Nanobody designs against a DUF1659 protein from Shouchella shacheensis

The target was a DUF1659 domain-containing protein, or possibly one domain of it: MTSKLPISTRLGLVMQAGFDEQDNPIVRRSSYAVQSDADLEQLLAVADVFRSLCSLPVTDVTLSENSYLMA

The starting binder was a 122-residue nanobody (VHH): QVQLQESGGGSVQAGGSLTLSCAASGYISSNMAIGWFRQAPGKENEGVAAITWAKGFMTYADSVKGRFTISRDNAKDTVYLRMNSLKPEDTAIYYCASTTRDRRTGARKTYWGQGTQVTVSS

Modelled complex:
Amino acid sequence: MTSKLPISTRLGLVMQAGFDEQDNPIVRRSSYAVQSDADLEQLLAVADVFRSLCSLPVTDVTLSENSYLMA
Amino acid sequence: QVQLQESGGGSVQAGGSLTLSCAASGYISSNMAIGWFRQAPGKENEGVAAITWAKGFMTYADSVKGRFTISRDNAKDTVYLRMNSLKPEDTAIYYCASTTRDRRTGARKTYWGQGTQVTVSS
Repeated sequence: MTSKLPISTRLGLVMQAGFDEQDNPIVRRSSYAVQSDADLEQLLAVADVFRSLCSLPVTDVTLSENSYLMA
Repeated sequence: QVQLQESGGGSVQAGGSLTLSCAASGYISSNMAIGWFRQAPGKENEGVAAITWAKGFMTYADSVKGRFTISRDNAKDTVYLRMNSLKPEDTAIYYCASTTRDRRTGARKTYWGQGTQVTVSS
């Protein structure tokens, strides 16, 4: 029987922190540990709270999942 | 339409514990989430922990995971942050904030508390 065994799940905020001297965007990231069985609606609600802290514009919200593959 | 009031701050020795409360009043939406944040002198605001109102989904910053516990009591409209194993670097003004999202338009509304001081001496 094959399965996945969760290692980590992280909620990410991607923010624009202005531009460098060559007009390239500067990106800043924050991440938070979350439960591996997270409901996507609940994840977005939490992201909304943490977004409200950011003085920088949040351009993306990400979910990063890592697992072992089990046989 | 939501007002938040923090309480429970104070001074403790390193290794000690405190529990903060964030009492919500006014209209409380089922899709509301409440988070705790802190501002230490000379540092940027840091998100600490958050919880969703309906299902109690919890999230923690790495700096506090394993030491702090967020919880809610829907009967009292209150969110708690239990802080254990406190360190001098946990010294900050702690704020709670709530955010709801209008499911139809996607518009977000955020309400802030006034803050409560936590001081941890070595």

The site centred on the target's helical stretch from Glu41 to Leu53, with neighbouring strand and loop residues including Arg10, Ala33, Val34, Gln35, Ala38 and Asp39. Its hydrophobic face, formed by Val46, Val49, Phe50 and Leu53, was flanked by polar Gln42, Asp48 and Ser52. At the start, the binder's CDR2 lay over the Gln42 end, while CDR3 and framework residues covered the other.

Residues are numbered sequentially along each chain, not by an antibody scheme. Every structure and binding outcome here was computed rather than measured. Each candidate was made from the incumbent, the best design up to that point, and compared with it. All changes were to the binder.

The binder bearing T99V was predicted to outperform the starting design and became the incumbent. In CDR3, Thr99 had rested against the target's Asp48 and Val49, and valine kept both contacts. Valine has nearly the shape of threonine, with a methyl in place of the hydroxyl, which probably suited hydrophobic Val49 better. The binder's Ala50 also reached Val49.

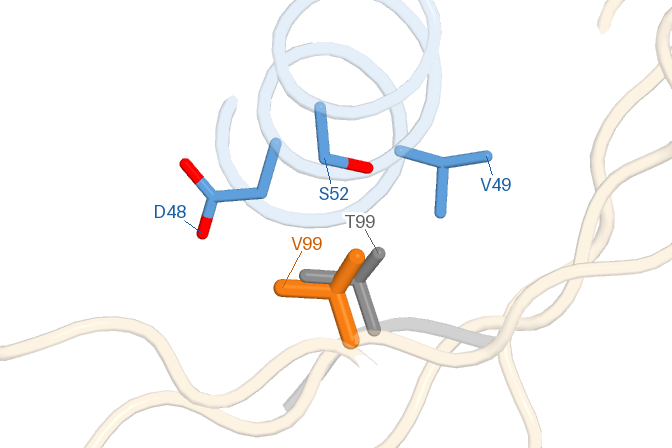
T99V beside target Asp48, Val49 and Ser52, with the old side chain in gray, the new one in orange and target residues in blue. Dashes in these pictures mark polar contacts in a single prediction; some don't hold up in repeat predictions, and the text doesn't count them.

Predicted binding by the V99I variant trailed the incumbent's by a wide margin. Valine had fitted against the target's Asp48 and Val49, but with isoleucine the complex could not be modelled reliably. One extra carbon may have been more than the space allowed.

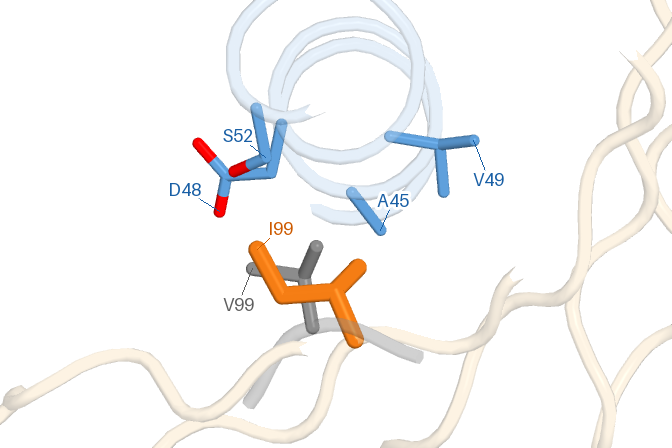
V99I with target Ala45, Asp48, Val49 and Ser52.

Given I34F+V99L, the model expected diminished binding. Leu99 met the same target residues as valine, and Phe34 in CDR1 only grazed the target's Val49, as isoleucine had. Binder Ala50 lost Val49 and binder Arg108 lost Arg51, despite a new backbone hydrogen bond elsewhere. Either larger side chain could have disturbed the fit.

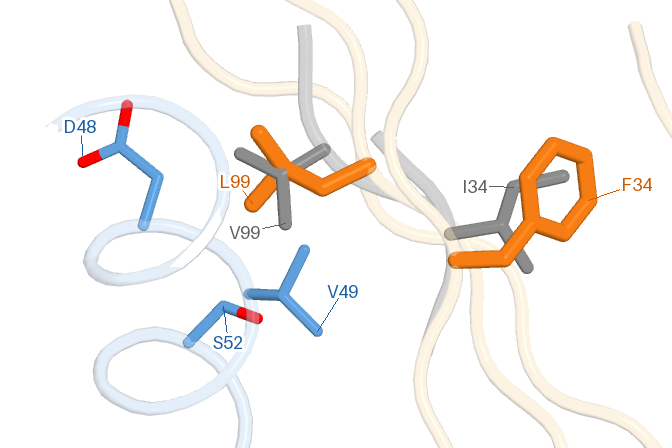
V99L and I34F with target Asp48, Val49 and Ser52.

The binder bearing G35I was predicted to fall far short of the incumbent. Gly35 in CDR1 had made only glancing contact with the target's Val49, and isoleucine left no credible binding arrangement. A bulky, beta-branched side chain probably could not be accommodated so near the helix.

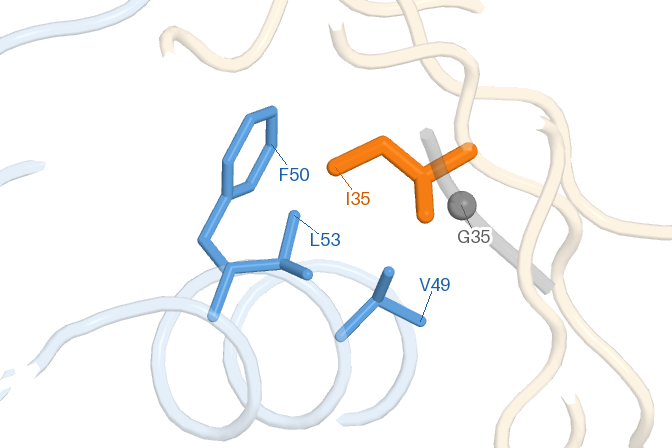
G35I with target Val49, Phe50 and Leu53.

Modelled binding by the T110S variant trailed the incumbent's. Thr110 in CDR3 had packed against the target's Ser52, which serine hardly reached. Other contacts shifted both ways, including the loss of a salt bridge from binder Glu44 to target Arg28. Since serine retains the hydroxyl, threonine's methyl appeared to be the useful part.

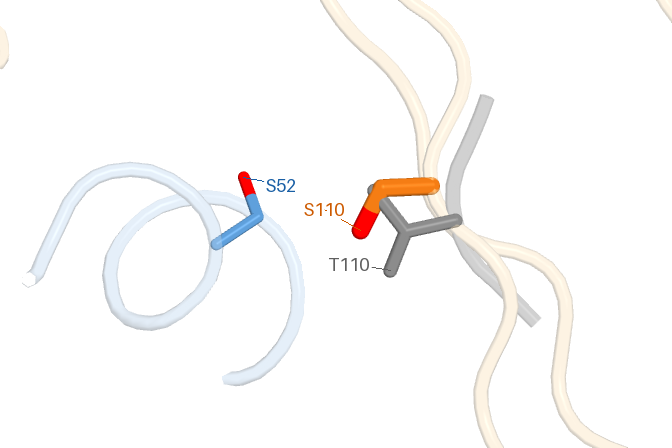
T110S with target Ser52.

Given F57V, the model expected improved binding, and this candidate became the incumbent. Phe57 in CDR2 had spread across the target's Val34, Ala38, Gln42, Leu43 and Val46, whereas valine met only Ala38 and Gln42. Elsewhere, binder Ala33, Asn45 and Lys55 gained packing against target Val46, Leu53 and Asp39 respectively, although some other contacts were lost. Removing the ring may have let the rest of the binder settle more comfortably.

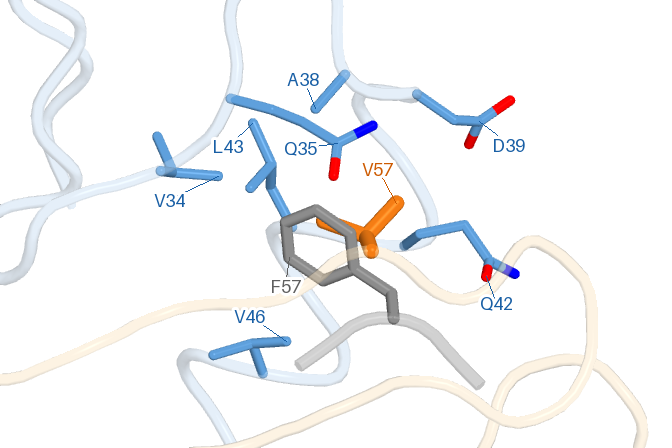
F57V with target Val34, Gln35, Ala38, Asp39, Gln42, Leu43 and Val46.

The binder bearing R101N was predicted to perform like the incumbent and was not carried forward. Arg101 in CDR3 had formed a salt bridge with the target's Asp48, and asparagine replaced it with a hydrogen bond. A neutral polar partner seemed to be enough here.

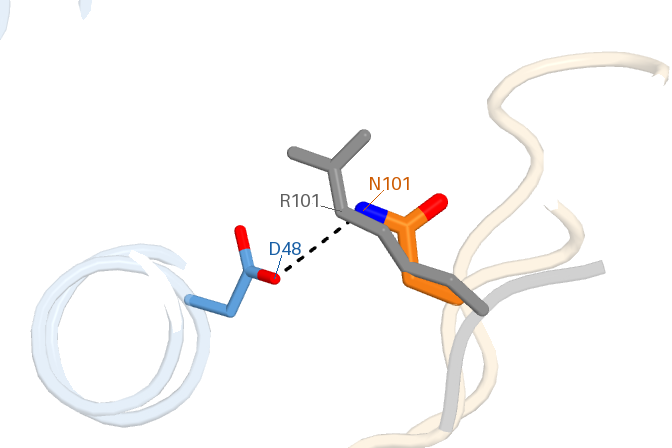
R101N with target Asp48.

Computed binding by the T59Y variant fell far below the incumbent's. Thr59 in CDR2 had sat against the target's Val34 and Val46, and tyrosine yielded no dependable model of the complex. The ring was probably too large for that space.

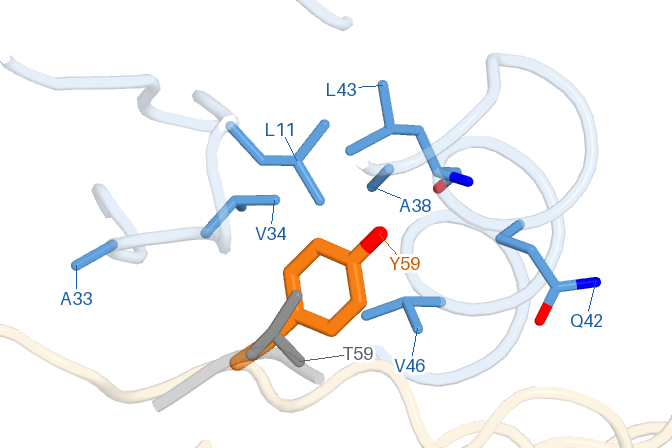
T59Y with target Leu11, Ala33, Val34, Ala38, Gln42, Leu43 and Val46.

Given A50W+K55N, the model expected greatly diminished binding, and it could not place the binder with confidence. In CDR2, Ala50 had faced the target's Val46 and Phe50, while Lys55 had paired with Asp39 and contacted Gln42. Crowding by tryptophan was a plausible cause, but the two changes were not tested separately.

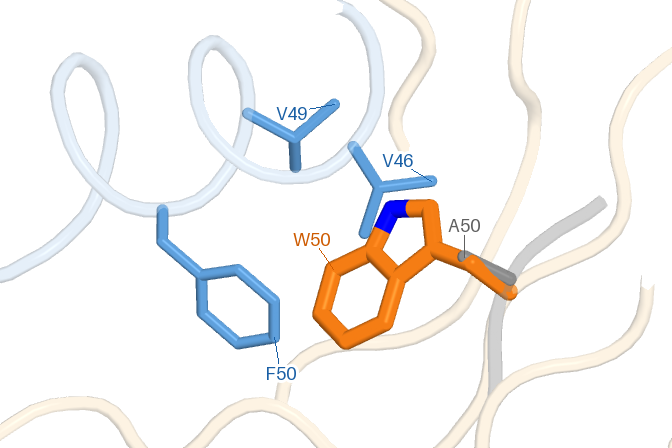
A50W with target Val46, Val49 and Phe50.

The binder bearing A54G+T59A was predicted to outperform the incumbent and replaced it. Both positions lie in CDR2. Gly54 only brushed the target's Gln42, as alanine had, while Ala59 traded threonine's contacts with Val34 and Val46 for one with Phe50. Binder Val57 reached target Leu43, and binder Met58 gained packing and a backbone hydrogen bond with target Gln35. A trimmer loop may have seated more closely, though neither change could be credited alone.

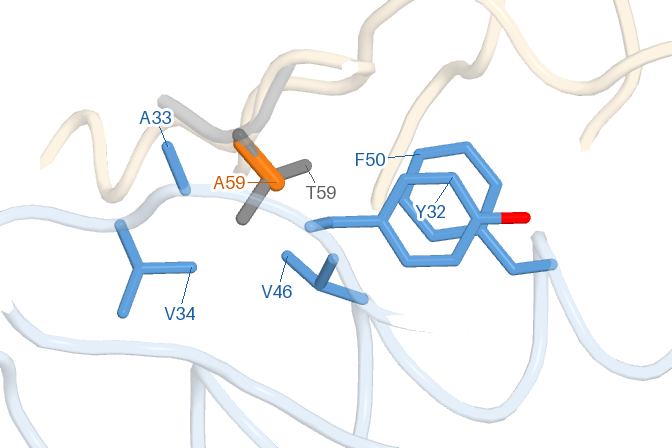
T59A with target Tyr32, Ala33, Val34, Val46 and Phe50.

Predicted binding by the N31D variant resembled that of the incumbent, which stayed. Asn31 in CDR1 had hydrogen-bonded to the target's Gln42, whereas aspartate lay only loosely beside Gln42 and Ala45. The binder's Trp112 moved from target Leu53 to Ser52. The hydrogen bond was apparently dispensable.

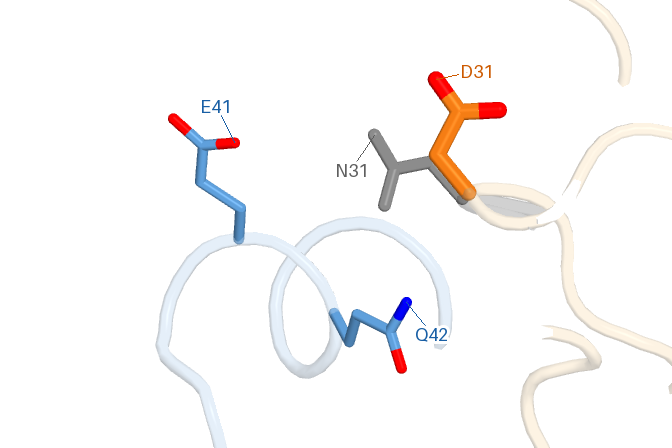
N31D with target Glu41 and Gln42.

Given K55Q, the model expected essentially unaltered binding, and lysine was retained. Glutamine gave up the salt bridge to the target's Asp39 but kept the packing against Asp39 and Gln42 and the backbone hydrogen bond to Gln42. The charge seemed to add little, as is common for salt bridges exposed to water.

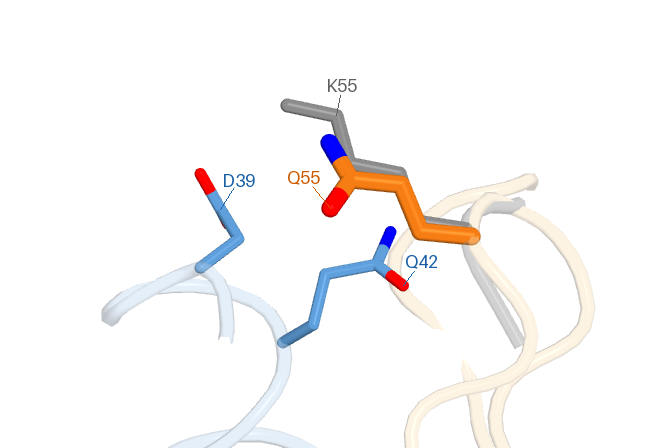
K55Q with target Asp39 and Gln42.

The binder bearing G35N was predicted to match the incumbent and was set aside. Where glycine had scarcely reached the target's Val49, asparagine packed against it and hydrogen-bonded to its backbone. However, binder Phe37 lost target Val49 and Phe50, and binder Asn45 lost Leu53. The local gain may have been offset by poorer framework packing.

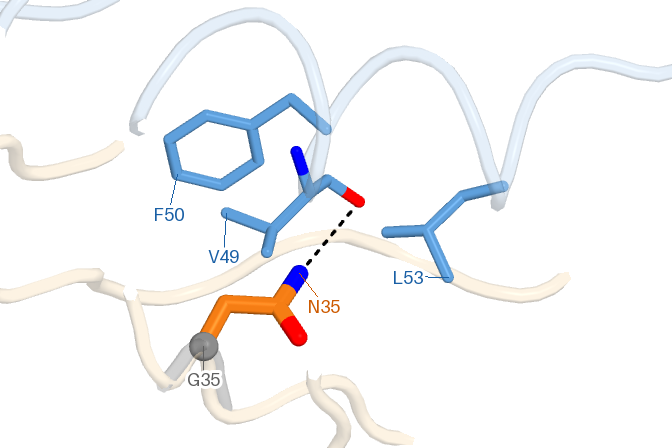
G35N with target Val49, Phe50 and Leu53.

Modelled binding by the S30Y variant resembled the incumbent's, so serine stayed. This CDR1 position hydrogen-bonded to the target's Gln42 through its backbone both before and after, which probably explained its tolerance of a large ring. New contacts between binder Asn31 and target Glu41 brought no evident benefit.

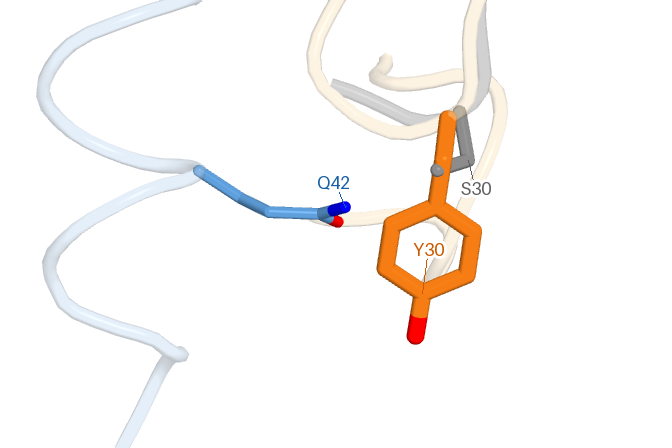
S30Y with target Gln42.

Given N31L, the model expected diminished binding. Leucine lost asparagine's hydrogen bond to the target's Gln42 and found no stable contact of its own. Binder Ser30, Ala33 and Arg101 also lost their links to target Gln42, Val46 and Asp48 respectively. Because aspartate had shed the same hydrogen bond without penalty, the likelier cause was a wider shift brought on by a hydrophobic residue at this polar edge.

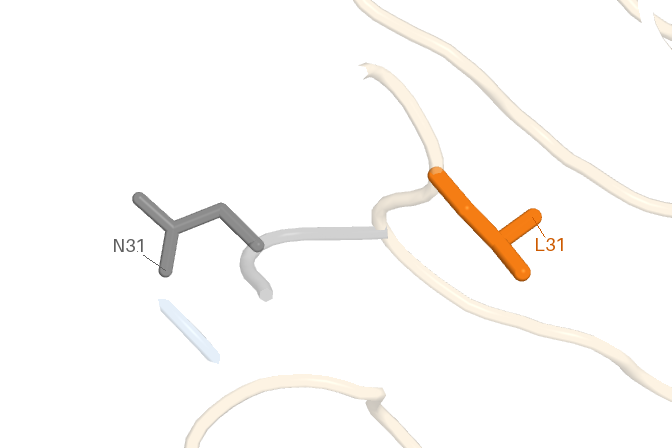
N31L, with the old binder laid onto the new pose and no target residue near enough to be drawn.

The binder bearing A33V was predicted to underperform the incumbent. In CDR1, alanine had touched the target's Val46, and valine added Ala45 and Val49. However, binder Ser30 and Asn31 lost their hydrogen bonds to target Gln42, and binder Thr110 lost its bond to Ser52. The added bulk may have propped the surfaces apart.

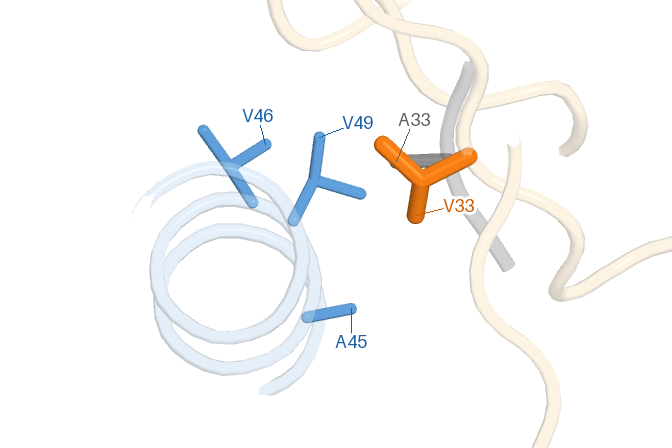
A33V with target Ala45, Val46 and Val49.

Computed binding by the G35S+K55I variant trailed the incumbent's. Unlike glycine, Ser35 packed against the target's Val49 and Phe50, while Ile55 kept lysine's contacts except for the salt bridge to Asp39. Binder Asn45 lost target Leu53. Since K55Q had removed that salt bridge at no apparent cost, its loss was an unlikely explanation, and the contacts did not reveal which change was responsible.

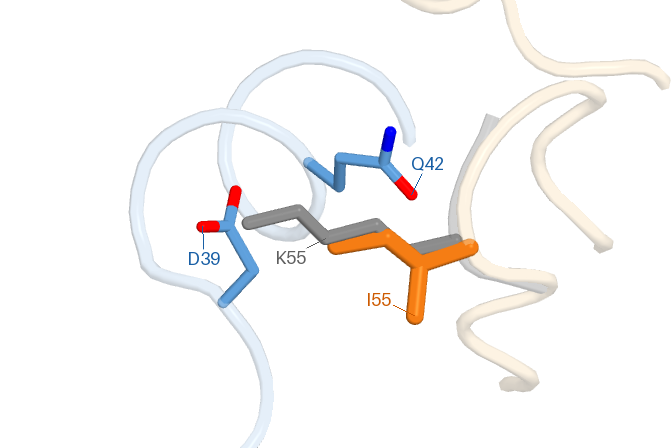
K55I with target Asp39 and Gln42.

Given V57Y, the model expected greatly diminished binding. Tyrosine kept valine's contacts with the target's Ala38, Gln42 and Leu43, added Val34 and Gln35, and hydrogen-bonded to the Gln35 backbone. Binder Arg103 also gained a salt bridge to target Glu41. Yet binder Ser30 and Thr110 lost their hydrogen bonds, and Lys55 lost its packing against target Asp39. As with phenylalanine, a ring here seemed to gain local contacts at the expense of the overall fit.

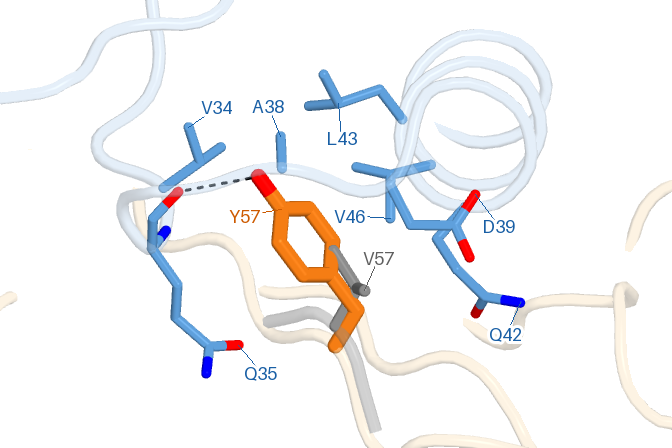
V57Y with target Val34, Gln35, Ala38, Asp39, Gln42, Leu43 and Val46.

The best design overall carried A54G+F57V+T59A+T99V. It was predicted to bind far better than the starting nanobody, with a confidently modelled interface: QVQLQESGGGSVQAGGSLTLSCAASGYISSNMAIGWFRQAPGKENEGVAAITWGKGVMAYADSVKGRFTISRDNAKDTVYLRMNSLKPEDTAIYYCASVTRDRRTGARKTYWGQGTQVTVSS

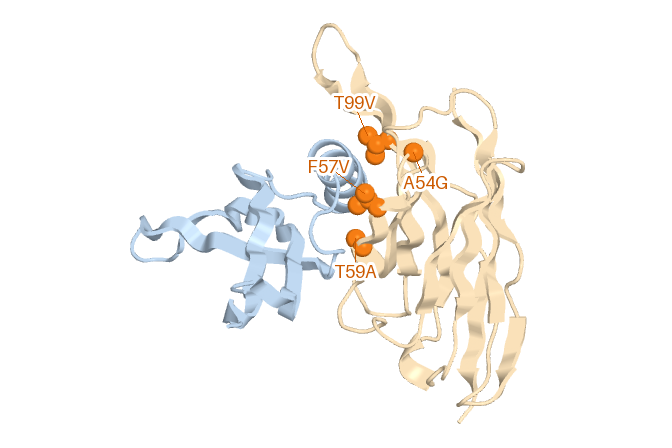
The whole final complex, with the target in pale blue, the binder in pale orange and the side chains that differ from the start as orange spheres.

Overall, the predictions favored compact side chains against the target's helix and adjoining loop. The preferred binder had valine at 99 against target Asp48 and Val49, valine at 57 against Ala38, Gln42 and Leu43, and alanine at 33 against Val46. Alanines at 50 and 59 faced target Phe50, although the evidence for both, and for Gly54, came from paired changes. Framework Phe37 and Trp112, which were never varied, covered the helix's far end around target Leu53.

At the edges, the predictions favored threonine at binder position 110 against target Ser52, a polar residue at 31, and a CDR1 and CDR2 arrangement that preserved hydrogen bonding around target Gln42. Neutral polar residues served as well as charged ones at 55 and 101. The main thing to avoid was bulk: aromatic rings at 57 or 59, isoleucine at 35 or 99, valine at 33, and probably tryptophan at 50. Extra contacts at one position did not improve predicted binding when they came at the cost of the surrounding fit.